# Minibinder variants against Methanospirillum protein adenylyltransferase

The target was a protein adenylyltransferase from Methanospirillum.

Target sequence: MNKVQVNILVDQPPLNKDLILKTIRELSPEFRTVYKVKRLGLFGSYASGSAHEHSDIDILAEFEPGADIWDLSGLKIKLESIFGVSVDVTTVSALKPEMRDSILANIAYS

Starting binder sequence: MKTLREKIRELYMEAERRLYKRYPHLSTNSPEFKRRHRRLLREFLKFVERIEKMPPDMDLEKKFREFMKELEQ

Co-folded model of the target and the binder:
């Protein structure tokens, strides 16, 4: 059955931290099932409240073992479709230890 | 033994790590870093499409080195 696709953000309010996290939380079962996502975190300007019109949404993603690059690219495309702005997905494994403290200081987990 | 898909995942993670290492002075929020990060994923997906059509005995490490050299230009 093809689902009637409704834009989750139908009233088009300004994107903010709480709206992004709520949406990600509600879709977590789909992200786990379809994209093998273990956990998503929000960081960057939306997490700190300093986002502006050119700000991308920054997502820290942890994937289950066995995930591949298509899971990452699919997740990115799905998130961009949901929020209507560019989304940058960073893998947890890419973070060097010296960078983790600065990123984790503003991270918000779903 | 690692599958090709597992090797590809590890290569992306390595390419991503090199991006963070190459620009240690850039904030991950900077437009320059974000452009480079988006370009990495876009070009890596093209690279994956090419190597998935290659024989299993191809020299993947050499292909990845060539990819990284072209990406960093």
């Amino acid at each position: 059955m093809n689902k009637v696709q409704v834009n989750i953000l139908v009233d088009q309010p300004p994107l903010n931290k709480d709206l992004i996290l709520k949406t990600i939380r509600e879709l977590s079962p789909e992200f786990r099932t379809v994209y093998k996502v273990k956990r998503l975190g929000l960081f960057g300007s939306y997490a700190s409240g300093s986002a502006h019109e050119h700000s991308d949404i920054d997502i820290l993603a942890e994937f289950e073992p066995g995930a591949d690059i298509w899971d990452l690219s699919g997740l990115k495309i799905k998130l961009e479709s949901i929020f209507g702005v560019s989304v940058d997905v960073t893998t947890v494994s890419a973070l060097k230890p010296e960078m983790r403290d600065s990123i984790l200081a503003n991270i918000a987990y779903s | 033994m690692k599958t090709l898909r597992e090797k590809i995942r590890e290569l992306y993670m390595e390419a991503e790590r090199r991006l963070y290492k190459r620009y240690p002075h850039l904030s991950t929020n900077s437009p320059e870093f974000k452009r480079r990060h988006r370009r990495l994923l876009r070009e890596f997906l093209k690279f994956v499409e090419r190597i998935e059509k290659m024989p299993p005995d191809m020299d993947l490490e050499k292909k990845f080195r060539e990819f990284m050299k072209e990406l960093e230009q």

All structures and binding effects described here were predicted by computer, and none was measured.

Round 1. With the mutation P24S, in a binder loop, predicted affinity for the target rose far above that of the starting sequence. Neither proline nor serine held a steady contact with the target, although elsewhere binder Y12 gained packing against target T91, and binder K34 a salt bridge to target D88. A more flexible loop may have let the helices settle better, but local contacts did not explain the gain. This variant became the parent sequence.

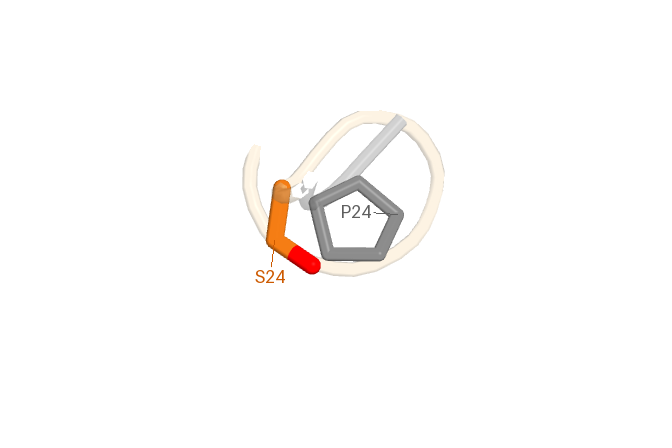
P24S, with the old side chain in gray and the new one in orange; target residues, blue in the close-ups, were too distant to be drawn here. Each close-up shows one of several predicted models, with close polar atoms joined by dashes; the text follows the consensus of the predictions, so the two can differ.

Round 2. Carrying L41A, in helix 2, the binder was predicted to bind far worse than the parent sequence. The leucine had rested against target I69, L72 and K76, and the alanine variant could not be placed on the target with confidence. A methyl group was probably too small to cover this largely hydrophobic patch. L41 was kept.

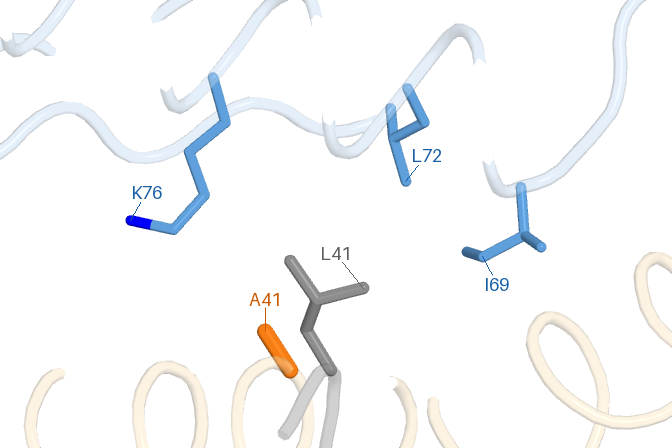
Binder mutation L41A beside target I69, L72 and K76.

Round 3. Per the model, H37S in helix 2 severely impaired recognition of the target. The histidine had packed against target T90, whereas serine gave no reliable binding arrangement. The ring likely supplied a surface that the much shorter serine could not replace, and the mutation was dropped.

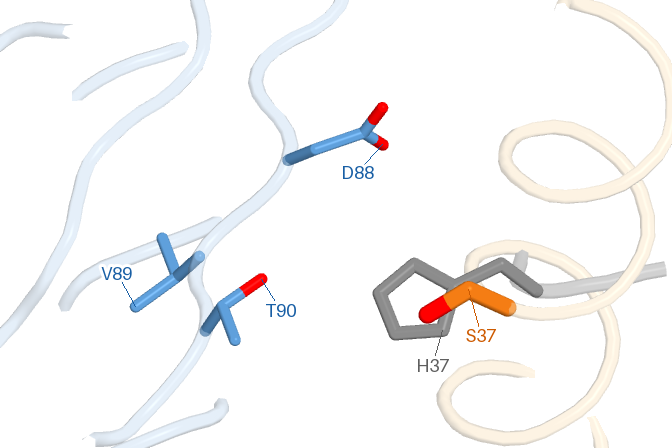
Binder mutation H37S with target D88, V89 and T90.

Round 4. Predicted affinity after L41F stood about level with that of the parent sequence. Phenylalanine kept the contacts with target L72 and K76 and exchanged I69 for S73. Taken with the alanine result, this suggested that the site needed hydrophobic bulk but allowed some freedom of shape. The parent sequence retained leucine.

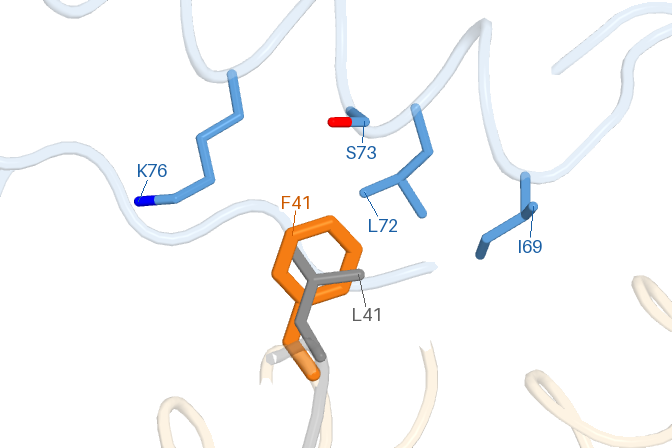
Binder mutation L41F among target I69, L72, S73 and K76.

Round 5. When V48I was made in helix 2, the parent sequence remained the better predicted binder. Valine had leaned on target W70, while isoleucine made no lasting contact with the target. The extra carbon may have been hard to accommodate beside the tryptophan ring. The mutation was not carried forward.

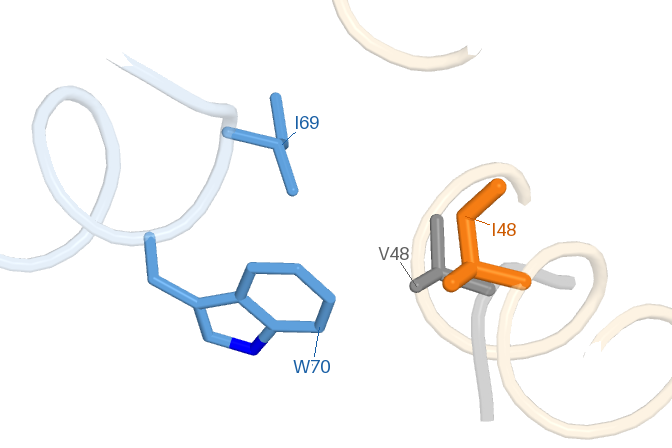
Binder mutation V48I near target I69 and W70.

Round 6. With L45Q, also in helix 2, computed affinity fell far below that of the parent sequence. Leucine had lain across target I69, W70 and S73, and the glutamine variant yielded no dependable model of the complex. In this sequence, the amide apparently could not make up for the lost leucine packing. L45 stayed.

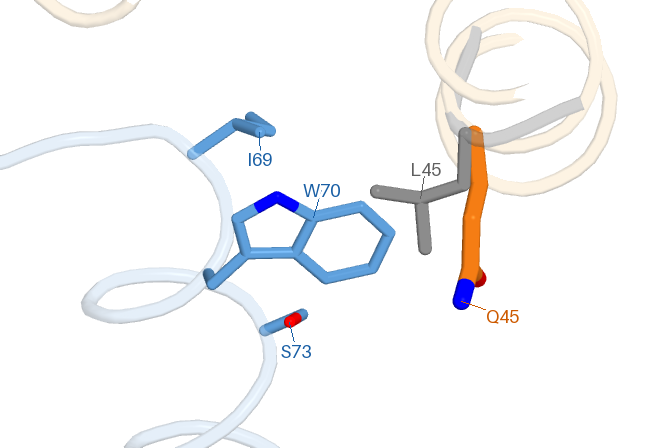
L45Q laid onto the pose of the parent sequence, with target I69, W70 and S73.

Round 7. Carrying E16A, in helix 1, the binder was expected to bind much more weakly than the parent sequence. The glutamate had packed against target T90, T91 and A94 and hydrogen-bonded to both the backbone and the side chain of T91. An alanine side chain can form neither bond, which may explain why the variant had no well-defined placement. It was set aside.

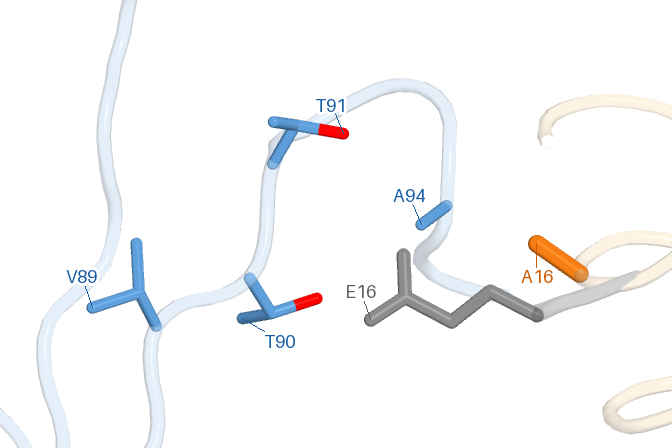
Binder mutation E16A facing target V89, T90, T91 and A94.

Round 8. Per the model, E16H greatly weakened recognition of the target. No trustworthy complex emerged to replace the one in which glutamate bonded to target T91. Histidine can form hydrogen bonds, but its mostly neutral ring probably could not reproduce the geometry of a carboxylate against this strand. The parent sequence was unchanged.

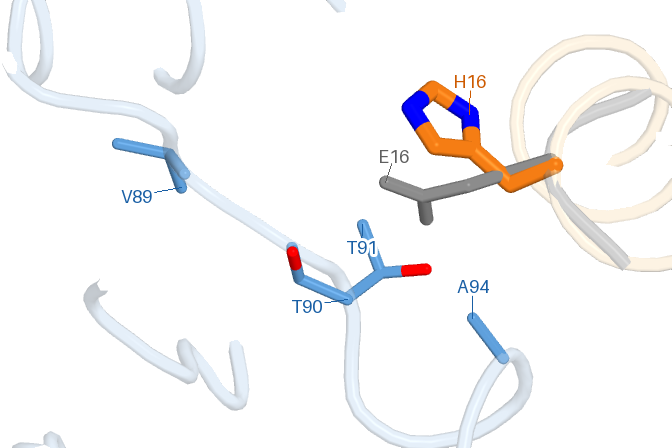
E16H overlaid on the pose of the parent sequence, with target V89, T90, T91 and A94.

Round 9. Modelled affinity after Y20E, in helix 1, stood far below that of the parent sequence. The tyrosine had hydrogen-bonded to target T90 and packed against T90, A94 and L95; with glutamate, the binder's position was uncertain. Replacing a broad ring with a charge next to nonpolar side chains was the likely cost. Y20 was retained.

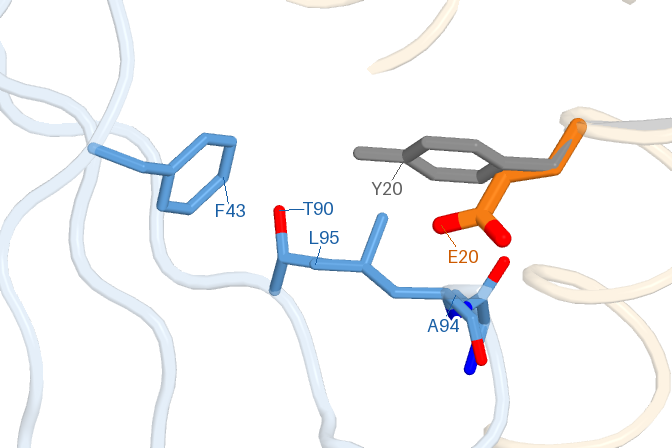
Y20E placed on the pose of the parent sequence, with target F43, T90, A94 and L95.

Round 10. When L45F was introduced, the parent sequence was by far the better predicted binder. The leucine contacts with target I69, W70 and S73 gave way to a complex that could not be modelled reliably. Hydrophobicity alone was evidently not enough, and the rigid ring may have been too bulky here, although position 41 had accepted it. The mutation was discarded.

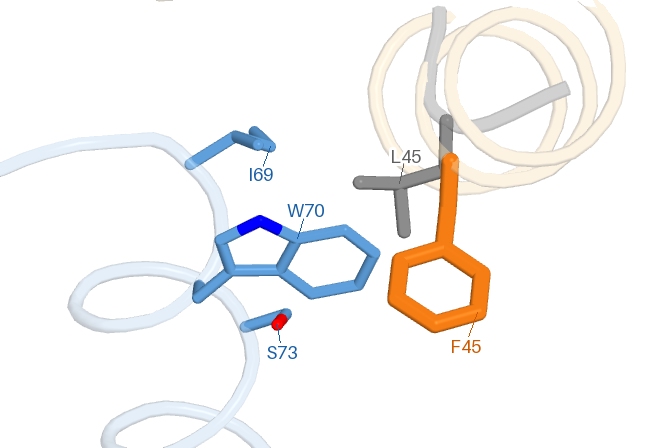
Binder mutation L45F next to target I69, W70 and S73.

Round 11. With E16D, predicted affinity dropped steeply from that of the parent sequence. Aspartate preserved the charge, yet the variant found no convincing position on the target. Being one methylene shorter, it probably could not make glutamate's hydrogen bonds to target T91. Together with the alanine and histidine results, this pointed to a need for both reach and a carboxylate, and E16 stayed.

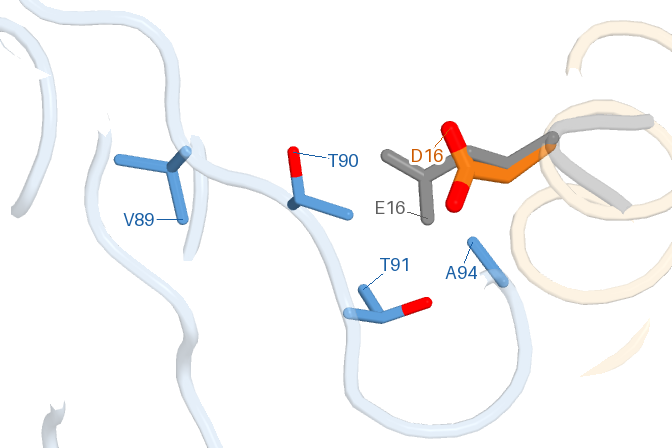
E16D superimposed on the pose of the parent sequence, with target V89, T90, T91 and A94.

Round 12. Carrying Y12P, in helix 1, the binder was computed to bind far worse than the parent sequence. The tyrosine had covered target I69, L72 and T91, while the proline variant had no clear binding mode. Proline removed the aromatic ring and may also have distorted the helix, two effects this round could not separate. It was not adopted.

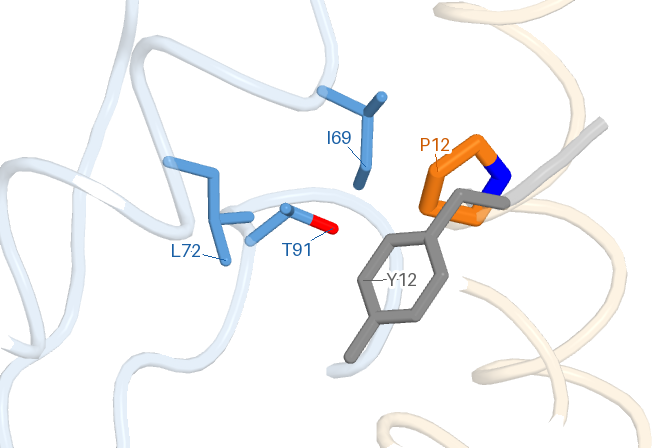
Y12P laid onto the pose of the parent sequence, with target I69, L72 and T91.

Round 13. Per the model, V48A enhanced recognition of the target. Like valine, alanine touched target W70. Binder R5 and E52 also came to pack against that tryptophan, while binder L45 lost its contact with it. The order of alanine over valine over isoleucine suggested that a small side chain left W70 room to settle against the binder. V48A joined P24S in the parent sequence.

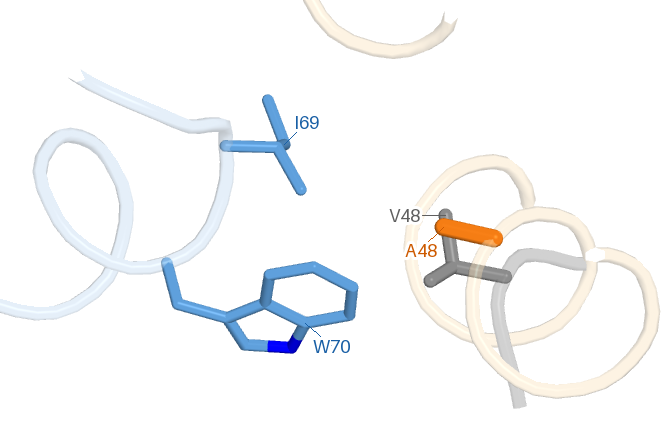
Binder mutation V48A beside target I69 and W70.

Round 14. Expected affinity after Y12T stood far below that of the new parent sequence. In place of the tyrosine's packing against target I69, L72 and T91, there was no credible bound arrangement. Threonine lacks proline's severe backbone constraint, so loss of the large ring was the simplest explanation for both results. Y12 was kept.

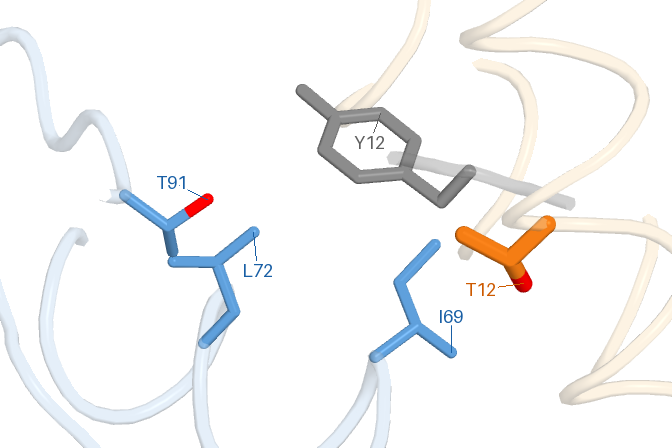
Binder mutation Y12T with target I69, L72 and T91.

Round 15. When L45E was made, the variant roughly matched the parent sequence in predicted binding. Leucine had contacted target I69 and S73; glutamate instead lay against W70 and hydrogen-bonded to S73. Binder E49 gained contact with target W70, while binder R5, A48 and E52 lost theirs. The new bond may have offset the lost packing. Glutamine had been tested before V48A, so the contrast with round 6 could reflect either the side chain or its surroundings. L45 remained.

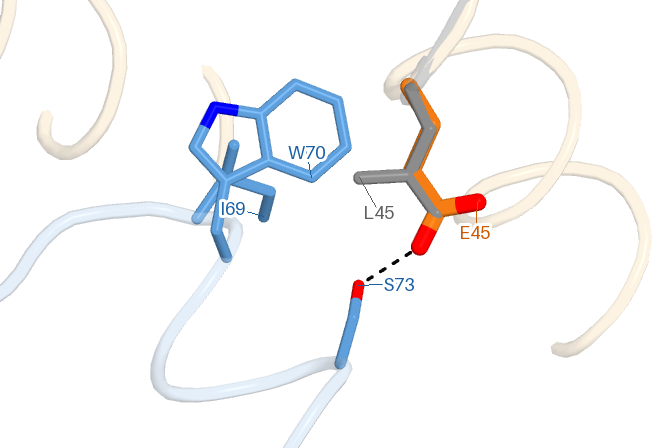
Binder mutation L45E facing target I69, W70 and S73.

Round 16. With N29L, in a binder loop, modelled affinity decreased sharply relative to the parent sequence. Asparagine had only grazed target G44, S45 and D58, whereas leucine packed against F43 and G44. Elsewhere, binder R9 lost its hydrogen bond to the backbone of target P65, and binder M13 and K34 lost packing against target T91 and D56, respectively. The new loop contact may have shifted the binder at the expense of its helices. N29 was retained.

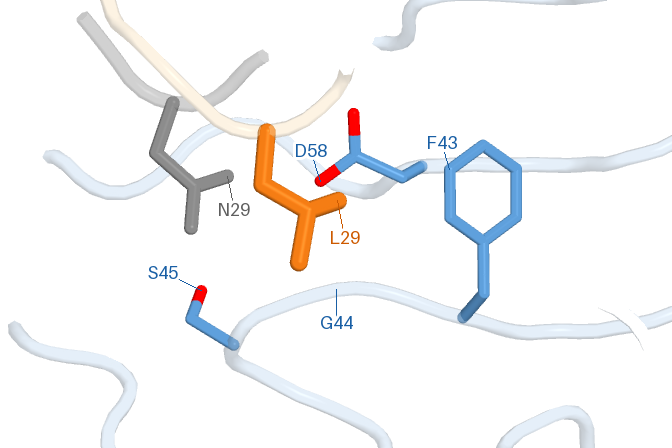
Binder mutation N29L near target F43, G44, S45 and D58.

Round 17. Carrying R9F, in helix 1, the binder was predicted to bind better than the parent sequence. Arginine had hydrogen-bonded to the backbone of target P65 and A67 and packed against A67 and D68. Phenylalanine gave up the bonds, kept the packing and also reached target F63, I69 and L72, a hydrophobic cluster that probably suited the ring. Binder E6 and L45 gained contact with target G66 and W70, respectively, and binder R17 hydrogen-bonded to target S93. R9F entered the parent sequence.

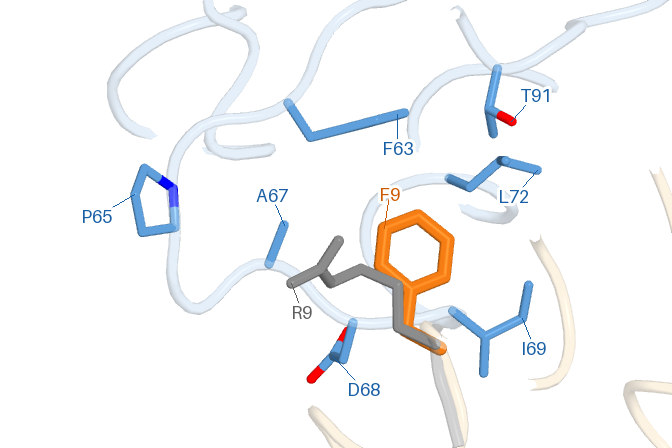
Binder mutation R9F among target F63, P65, A67, D68, I69, L72 and T91.

Round 18. Per the model, Y20F left recognition of the target essentially intact. Phenylalanine lost the hydrogen bond to target T90 but still packed against T90 and A94, and touched L95 in place of M99. Set beside Y20E, this implied that the ring mattered more than the hydroxyl. The parent sequence kept tyrosine.

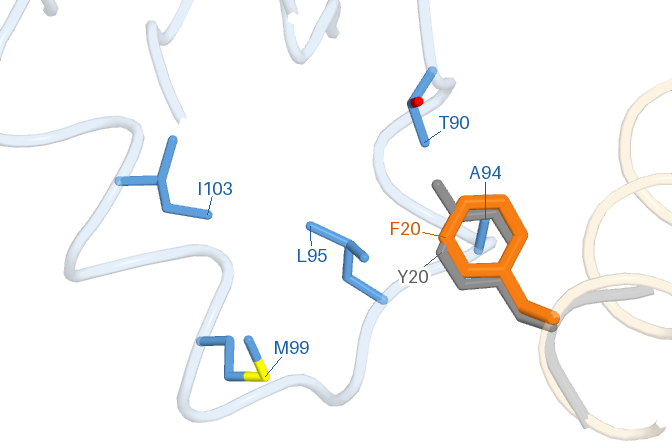
Binder mutation Y20F with target T90, A94, L95, M99 and I103.

The best design overall carried R9F, P24S and V48A. It was predicted to bind far better than the starting sequence, and its interface was modelled with confidence.

Final binder sequence: MKTLREKIFELYMEAERRLYKRYSHLSTNSPEFKRRHRRLLREFLKFAERIEKMPPDMDLEKKFREFMKELEQ

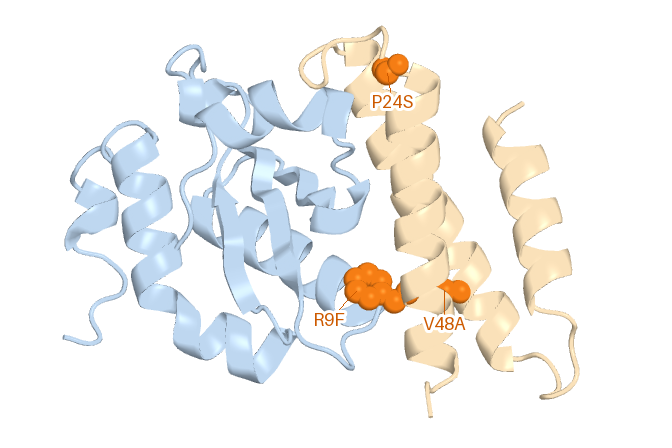
The whole final complex, with the target in pale blue, the binder in pale orange and the side chains changed by R9F, P24S and V48A as orange spheres.

Overall, the predictions favored a binder that covered target I69 and L72 with large hydrophobic side chains: phenylalanine at binder position 9, tyrosine at 12, and leucine or phenylalanine at 41. Around target T90, T91 and A94, they favored glutamate at binder position 16, an aromatic ring at 20 and histidine at 37. Beside target W70, alanine did best at binder position 48, and leucine suited 45, where glutamate was comparable with A48 present. Serine was preferred to proline at binder loop position 24. The final model also had salt bridges from binder R5 to target D68 and from binder K34 and R38 to the acidic patch of target D56, D58 and D88, although no mutation tested them.

The predictions argued against small replacements at binder positions 12, 37 and 41, against even aspartate at 16, and against trading the ring at 20 for an acid. They also disfavored extra bulk at 48, leucine at loop position 29 and, at least alongside V48, glutamine or phenylalanine at 45.